# Reading a Nanobody Interface on a RidA Family Protein

Target, RidA family protein: MSINRRRQIMAEATYMNPSGIADPSPSGFTAVVKAGNTVYIAGMVAQDENGNVVGAGDAEAQTRQIWHNIGVAVAAAGGSLADIVKTTTYVTGIEHGAAVRKVRGELFPSNPPTSTLLVVSELANPAYVVEIESIAVVG

Starting nanobody, numbered sequentially from its first residue: DVQLQASGGGSVQAGGSLRLSCVASQNLDSFVDVGWYRQVPGSQRERVALIFSRLTIYAGSVEGRFTISRDNAKNSIYLQMNNLKPEDSAVYYCRALSVSQYWGQGTQVTVSS

Nobody has made or tested any binder described here; the structures are computed, and every effect on binding is a prediction.

## 1. F52→L

Position 52 lies in the binder's CDR2 loop. In the incumbent, which for now is the starting nanobody, F52 packs against W67, H68, G71 and L81 of the target. True or false: relative to the incumbent, F52→L would favor binding to the target.

True, by prediction: the mutant comes out better and becomes the incumbent. L52 keeps H68, G71 and L81 but gives up W67. Its neighbor L55 now reaches W67 and H68 while losing V103, and V32 adds A75. A likely reason is size: the smaller leucine may leave room for L55 to share this hydrophobic patch.

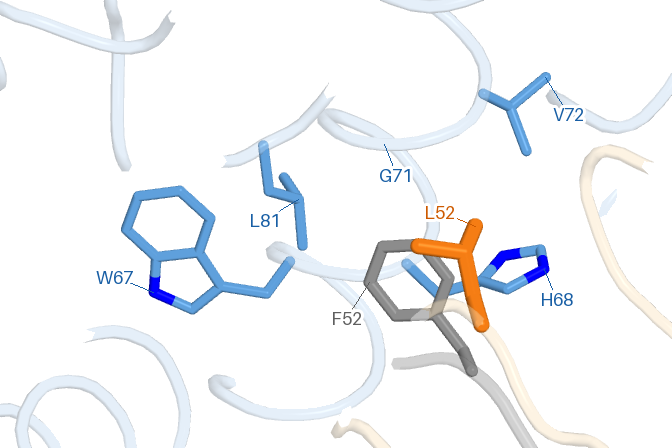
Close-up of F52→L, with the old side chain in gray, the new one in orange and target residues W67, H68, G71, V72 and L81 in blue. Throughout, dashed lines are the polar contacts of just the one model drawn; the text counts only contacts that most of the models share.

## 2. L97→I

L97 sits in the binder's CDR3 and packs against G20 and V72 of the target. The substitution swaps it for its isomer, isoleucine. How does L97→I change affinity for the target?

It probably lowers it, and by a lot. The incumbent stays. The model finds no reliable placement for this mutant, so there are no new contacts to read. Both residues are hydrophobic and equal in size, so the shape of the side chain is the likelier issue: isoleucine branches closer to the backbone.

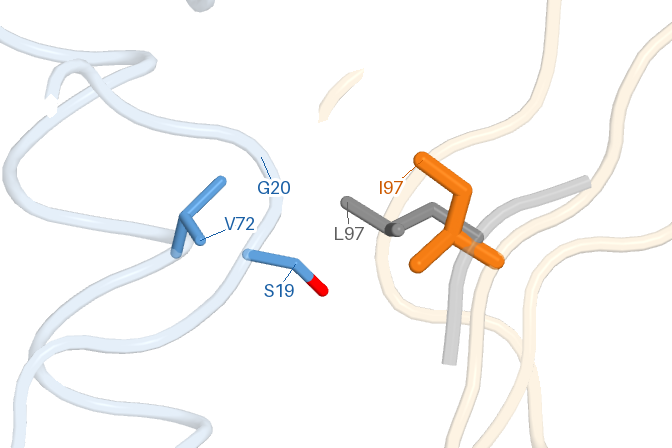
Close-up of L97→I laid onto the earlier design's pose, with target residues S19, G20 and V72.

## 3. D33→S

D33, in CDR1, hydrogen-bonds to the target's H68. Serine is smaller and carries no charge, but it is still polar. Before I put D33→S on the order sheet, tell me: does it hurt binding to the target?

Yes, predicted binding suffers, though not drastically, and the incumbent is kept. S33 still hydrogen-bonds to H68. The differences are in CDR2: L52 loses G71, and L55 loses R64 and W67 while picking up V103. Those lost contacts, rather than the hydrogen bond, probably account for the drop.

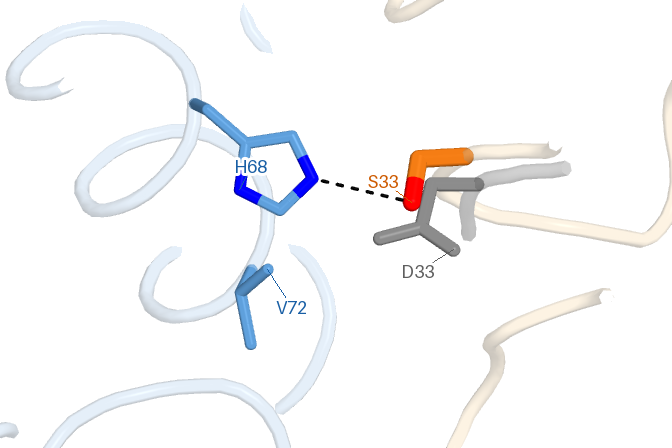
Close-up of D33→S, with target residues H68 and V72.

## 4. V32→K and L97→Y

Two substitutions arrive together. V32, in CDR1, packs against the target's V72 and A75; L97, in CDR3, packs against G20 and V72. One becomes a charged lysine, the other a bulky, aromatic tyrosine. Does the pair leave the binder's affinity intact?

No, affinity is expected to drop sharply, and the incumbent holds its place. The modelled complex is too uncertain to show where either new side chain goes. Putting a charge where valine meets V72 and A75 is a plausible problem, and so is the extra bulk at 97, but the two changes can't be separated here.

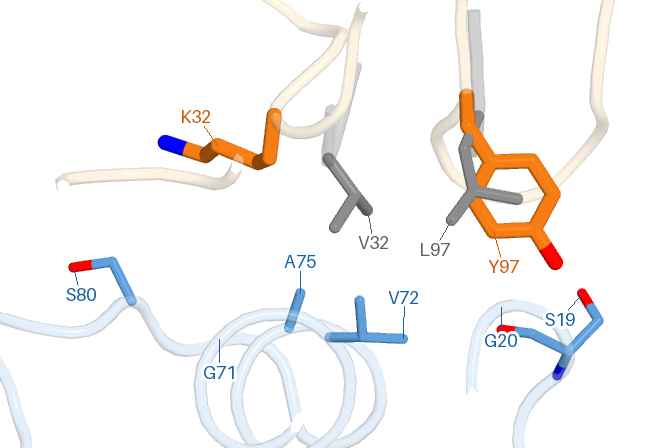
Close-up of V32→K and L97→Y laid onto the earlier design's pose, with target residues S19, G20, G71, V72, A75 and S80.

## 5. L50→N

L50 opens the CDR2 stretch and packs against H68 of the target. Asparagine is close to leucine in size but polar. Does L50→N make the binder–target association less stable?

Yes, it is predicted to become much less stable, so the incumbent remains. No trustworthy pose emerges, which leaves nothing to show what N50 does at H68. The change in polarity is an obvious suspect, but the contacts don't establish it.

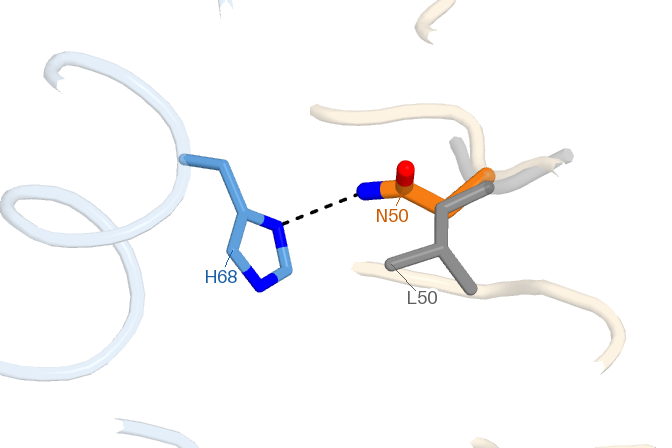
Close-up of L50→N, with target residue H68.

## 6. S98→A

S98, in CDR3, comes only marginally near the target's S19. The substitution removes its hydroxyl group. Can I order S98→A without worrying about losing binding?

Yes, binding should hold steady: the prediction is about level with the incumbent, which stays in place. A98 has no lasting contact with the target. Since S98 has so little contact to begin with, there is probably little to lose.

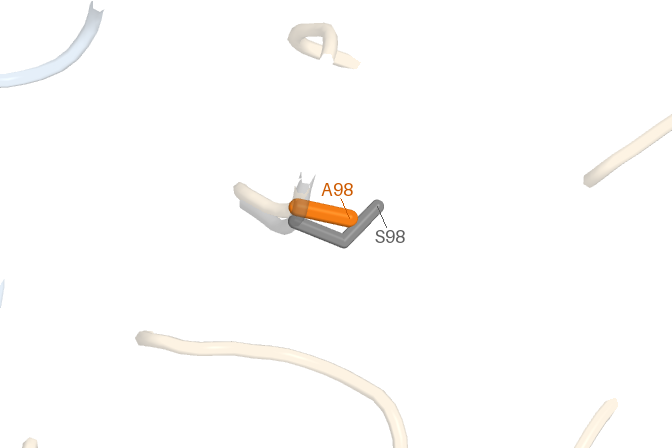
Close-up of S98→A, where no target residue is close enough to be drawn.

## 7. S53→N and L97→T

S53, in CDR2, just grazes L81 of the target, while L97 packs against G20 and V72. This mutant makes 53 larger and 97 smaller and more polar. True or false: relative to the incumbent, S53→N with L97→T would favor binding to the target.

False; it would strongly disfavor binding, according to the model. The incumbent is unchanged, and the mutant has no dependable pose. Threonine offers less hydrophobic surface to G20 and V72 than leucine does, which may contribute, but the share owed to S53→N is unknown.

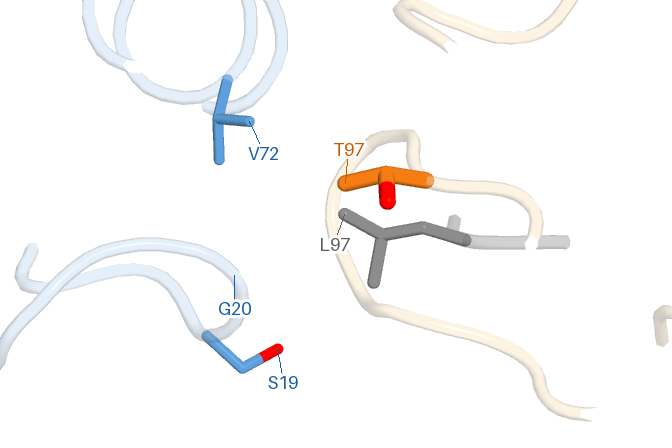
Close-up of L97→T, with target residues S19, G20 and V72.

## 8. D33→Y

D33 is back under examination, still hydrogen-bonded to the target's H68 in the incumbent. This time the replacement is tyrosine, which is polar at its tip but far larger. How does D33→Y change affinity for the target?

It probably lowers it, and the predicted loss is large. The incumbent carries on. The model can't settle on a position for the mutant, so the fate of the H68 contact is unclear. Bulk is the likely obstacle, since tyrosine needs much more space than aspartate.

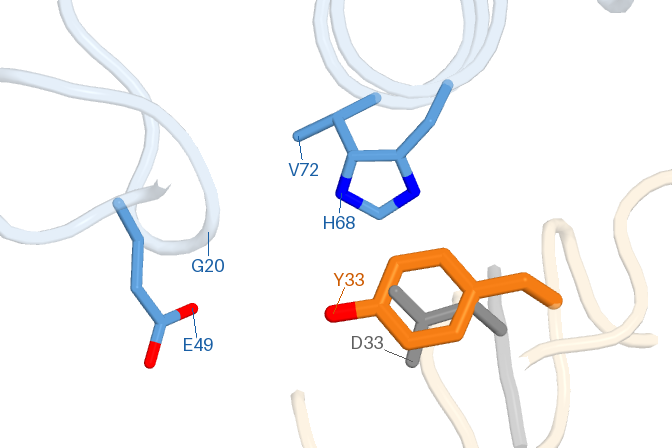
Close-up of D33→Y, with target residues G20, E49, H68 and V72.

## 9. L97→V and V99→L

Both substitutions fall in CDR3. L97 packs against the target's G20 and V72; V99 has only a fleeting contact with S19. One side chain gets shorter and the other longer, and both stay hydrophobic. Before I put this pair on the order sheet, tell me: does it hurt binding to the target?

Yes, binding is expected to suffer badly, and the incumbent survives. Again no convincing pose is found. Hydrophobicity is preserved at both positions, so size and shape are the more likely trouble, though the mutant doesn't show which position is to blame.

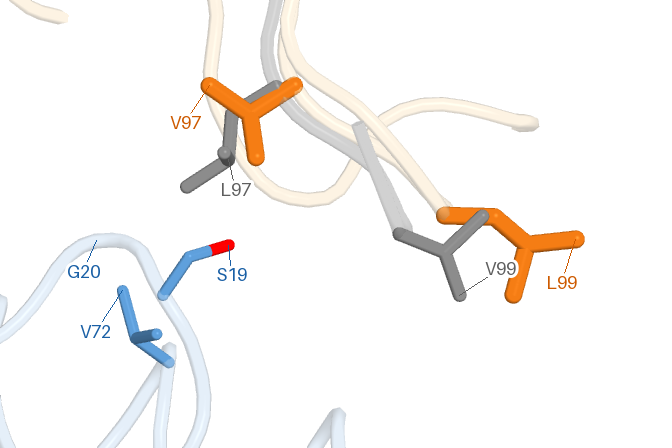
Close-up of L97→V and V99→L laid onto the earlier design's pose, with target residues S19, G20 and V72.

## 10. L50→W and I57→L

Here both substitutions are in or beside CDR2's contact surface. L50 packs against the target's H68, and I57 packs against R64 and H68. Tryptophan is much larger than leucine, whereas leucine at 57 only changes the branching. Does the pair leave the binder's affinity intact?

No, affinity is predicted to drop a long way, so the incumbent stands. The model gives no firm placement and hence no new contacts. Tryptophan's bulk at 50 is a reasonable suspect, but I57→L can't be cleared.

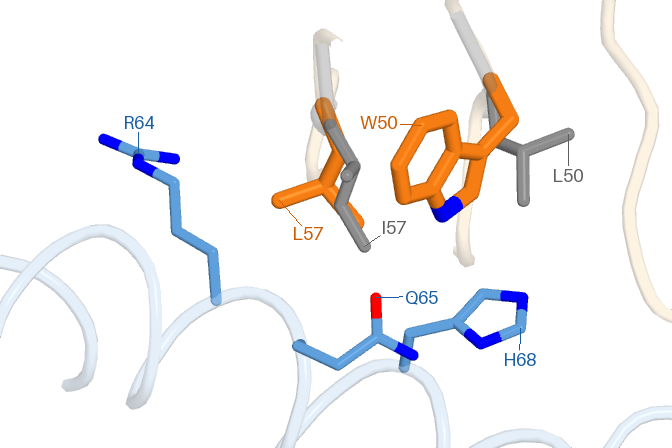
Close-up of L50→W and I57→L laid onto the earlier design's pose, with target residues R64, Q65 and H68.

## 11. L52→F and Q101→D

L52 packs against H68, G71 and L81 of the target, and this substitution restores the original phenylalanine. In CDR3, Q101 has a slight contact with the target's E49 and becomes an acid. Does L52→F with Q101→D make the binder–target association less stable?

Yes, the model expects a less stable association, and the incumbent is retained. F52 regains W67 and keeps the other three contacts, but L55 loses W67, V32 loses A75, and Y37 loses its hydrogen bond to E49. D101 has no steady contact. An acid near E49 could also be unfavorable, as like charges repel; the two effects are not separated.

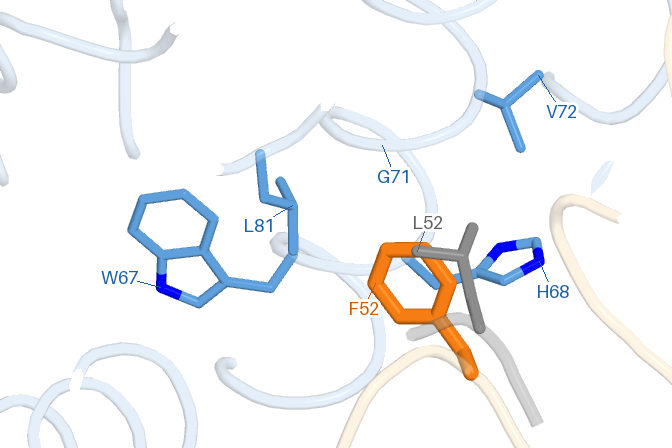
Close-up of L52→F, with target residues W67, H68, G71, V72 and L81.

## 12. V99→N

V99, in CDR3, only brushes the target's S19. Asparagine trades its hydrophobic side chain for a polar one. Can I order V99→N without worrying about losing binding?

No, binding likely drops, and steeply. The incumbent stays put. No reliable pose is available, and a contact as slight as the one with S19 hardly explains so large an effect. Position 99 may dislike a polar side chain for reasons within the binder itself.

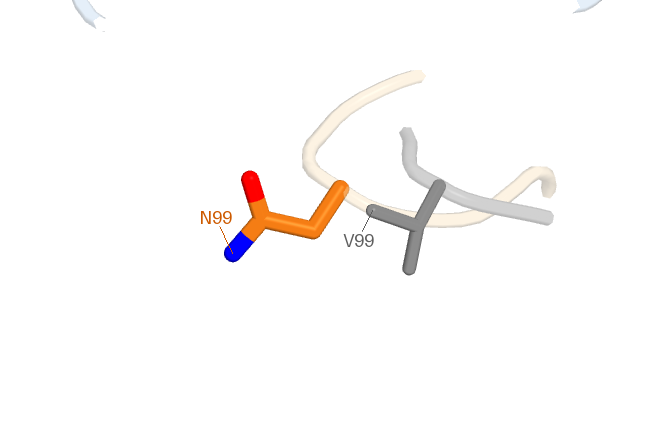
Close-up of V99→N, where no target residue is close enough to be drawn.

## 13. L52→G and I57→V

L52 packs against the target's H68, G71 and L81; I57 packs against R64 and H68. The first substitution removes the side chain altogether, and the second trims it slightly. True or false: relative to the incumbent, L52→G with I57→V would favor binding to the target.

False; it would disfavor binding by a wide margin, the model predicts. The incumbent is untouched, and the mutant's pose can't be relied on. Glycine has no side chain to fill the hydrophobic patch, which probably matters, though I57→V may add to the loss.

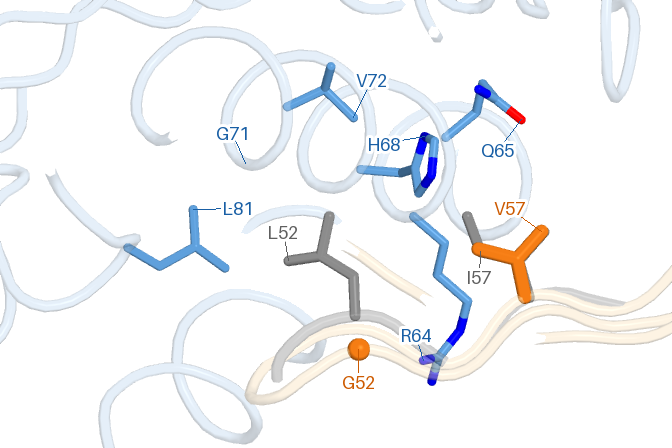
Close-up of L52→G and I57→V laid onto the earlier design's pose, with target residues R64, Q65, H68, G71, V72 and L81.

## 14. V99→A and Q101→S

These two CDR3 residues sit at the edge of the interface: V99 hardly meets the target's S19, and Q101 hardly meets E49. Both substitutions shorten the side chain. How does the pair change affinity for the target?

It probably raises it, and this mutant becomes the incumbent. The contacts don't explain why: A99 is still only marginally near S19, S101 has no steady contact, and Y37 even loses its hydrogen bond to E49. The credit belongs to the pair, not to either substitution alone.

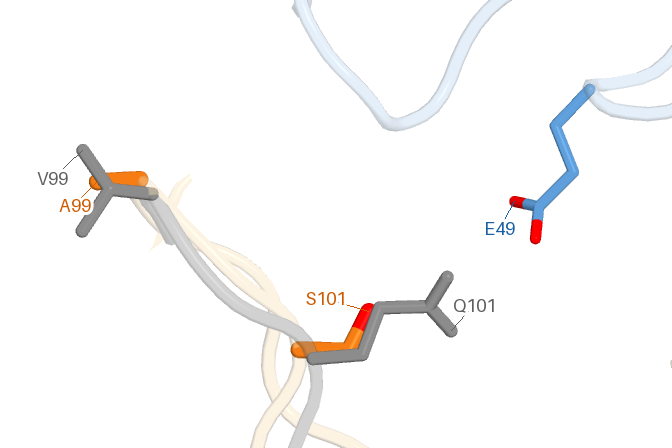
Close-up of V99→A and Q101→S, with target residue E49.

## 15. D33→S and L50→N

Two substitutions seen singly in mutants 3 and 5 now come together, on a newer incumbent. D33 hydrogen-bonds to the target's H68, and L50 packs against that same residue. Before I put the pair on the order sheet, tell me: does it hurt binding to the target?

No, it is actually predicted to help, and the mutant becomes the incumbent. S33 keeps the hydrogen bond to H68 and also packs against it, while N50 touches H68 only lightly. Either the two substitutions suit each other or the altered CDR3 changes how they are received; the contacts can't decide.

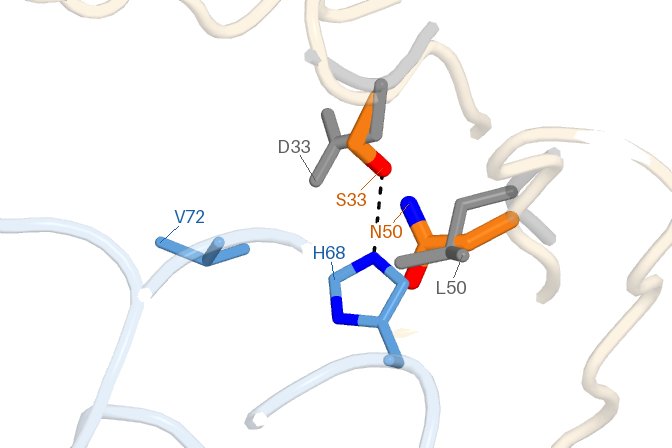
Close-up of D33→S and L50→N, with target residues H68 and V72.

## 16. V34→M

V34 belongs to CDR1 but has no steady contact with the target. Methionine is longer, more flexible and still hydrophobic. Does V34→M leave the binder's affinity intact?

No, affinity is predicted to increase, and the mutant takes over as the incumbent. M34 doesn't meet the target either. The one gain is elsewhere, where I57 now also packs against Q65. Any benefit is therefore probably indirect, passed on through the binder's own packing.

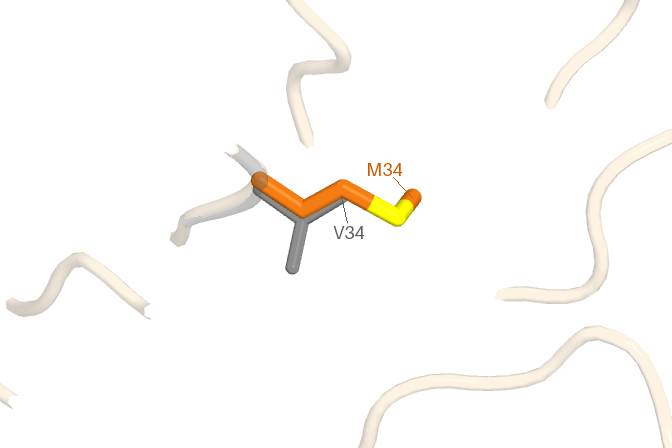
Close-up of V34→M, where no target residue is close enough to be drawn.

## 17. N50→L

N50 packs against the target's H68 in the incumbent. This substitution brings back the original leucine while leaving S33 and the other accepted changes in place. Does N50→L make the binder–target association less stable?

No, predicted stability is about the same, and the incumbent is kept. L50 packs against H68 just as N50 does, although I57 loses Q65. In this background, either a polar or a hydrophobic side chain of this size seems to serve at 50.

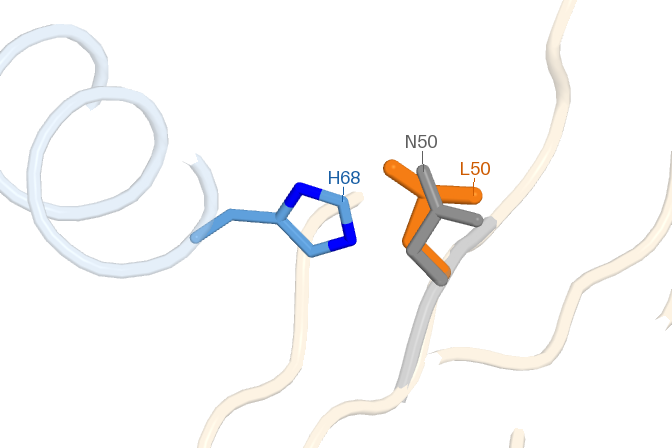
Close-up of N50→L, with target residue H68.

## 18. I57→R and R95→Y

I57 packs against R64, Q65 and H68 of the target. R95, in CDR3, forms a salt bridge with the target's E49. The mutant puts a positive charge at 57 and removes one at 95. Can I order the pair without worrying about losing binding?

No, binding likely drops severely, and the incumbent remains. The model offers no sound pose. Tyrosine can't replace the salt bridge to E49, and an arginine at 57 would come near the target's own R64, so charge probably counts against both, in unknown proportion.

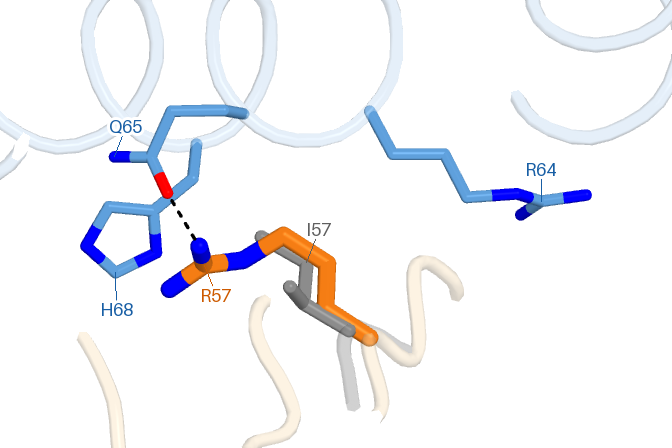
Close-up of I57→R, with target residues R64, Q65 and H68.

## The design that comes out best

The best design is mutant 16, which carries F52→L, V99→A, Q101→S, D33→S, L50→N and V34→M. It is predicted to bind far better than the starting nanobody, through an interface the model places with confidence.

Final nanobody: DVQLQASGGGSVQAGGSLRLSCVASQNLDSFVSMGWYRQVPGSQRERVANILSRLTIYAGSVEGRFTISRDNAKNSIYLQMNNLKPEDSAVYYCRALSASSYWGQGTQVTVSS

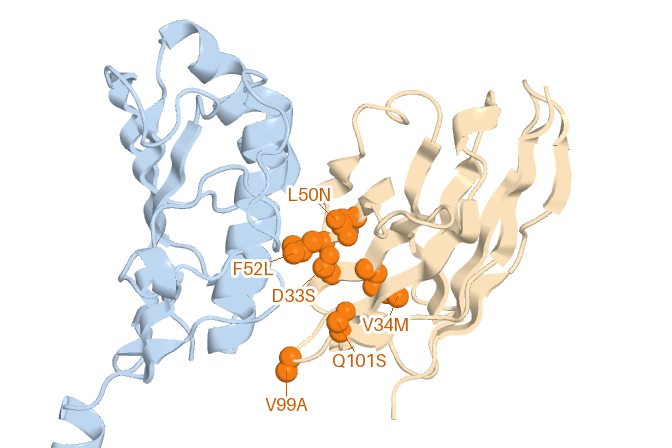
The whole final complex, with the target in pale blue, the binder in pale orange and the side chains that differ from the start as orange spheres.

## What this target wants from a binder

The predictions favor a hydrophobic core with polar anchors around it. At 97, keep leucine against the target's G20 and V72: isoleucine alone is predicted to be very costly, and every pair that replaces L97 fares as badly. At 52, leucine looks better than phenylalanine, apparently by sharing the patch around W67, H68, G71 and L81 with L55. Glycine there fails, though only in a paired test.

Around H68, a small polar residue at 33 that keeps the hydrogen bond is favored, and tyrosine is best avoided. Whether serine beats aspartate depends on the rest of the binder. Position 50 is just as dependent on context: asparagine is predicted to be harmful in the early background yet equal to leucine in the late one. It is worth retesting such substitutions after the background changes.

I57 and V32 are best left hydrophobic, with the caution that their replacements were tried only in pairs. The same caution applies to R95, whose salt bridge with E49 is worth preserving. R47, which hydrogen-bonds to Q65, and R54, which packs against L107 and P109, were never varied, so their importance is inferred from contacts alone.

Finally, residues with little or no target contact still matter. Asparagine at 99 is predicted to be very damaging, whereas alanine is accepted alongside Q101→S, and V34→M helps without touching the target. At such positions the predictions favor modest hydrophobic side chains, even though the contacts don't reveal why.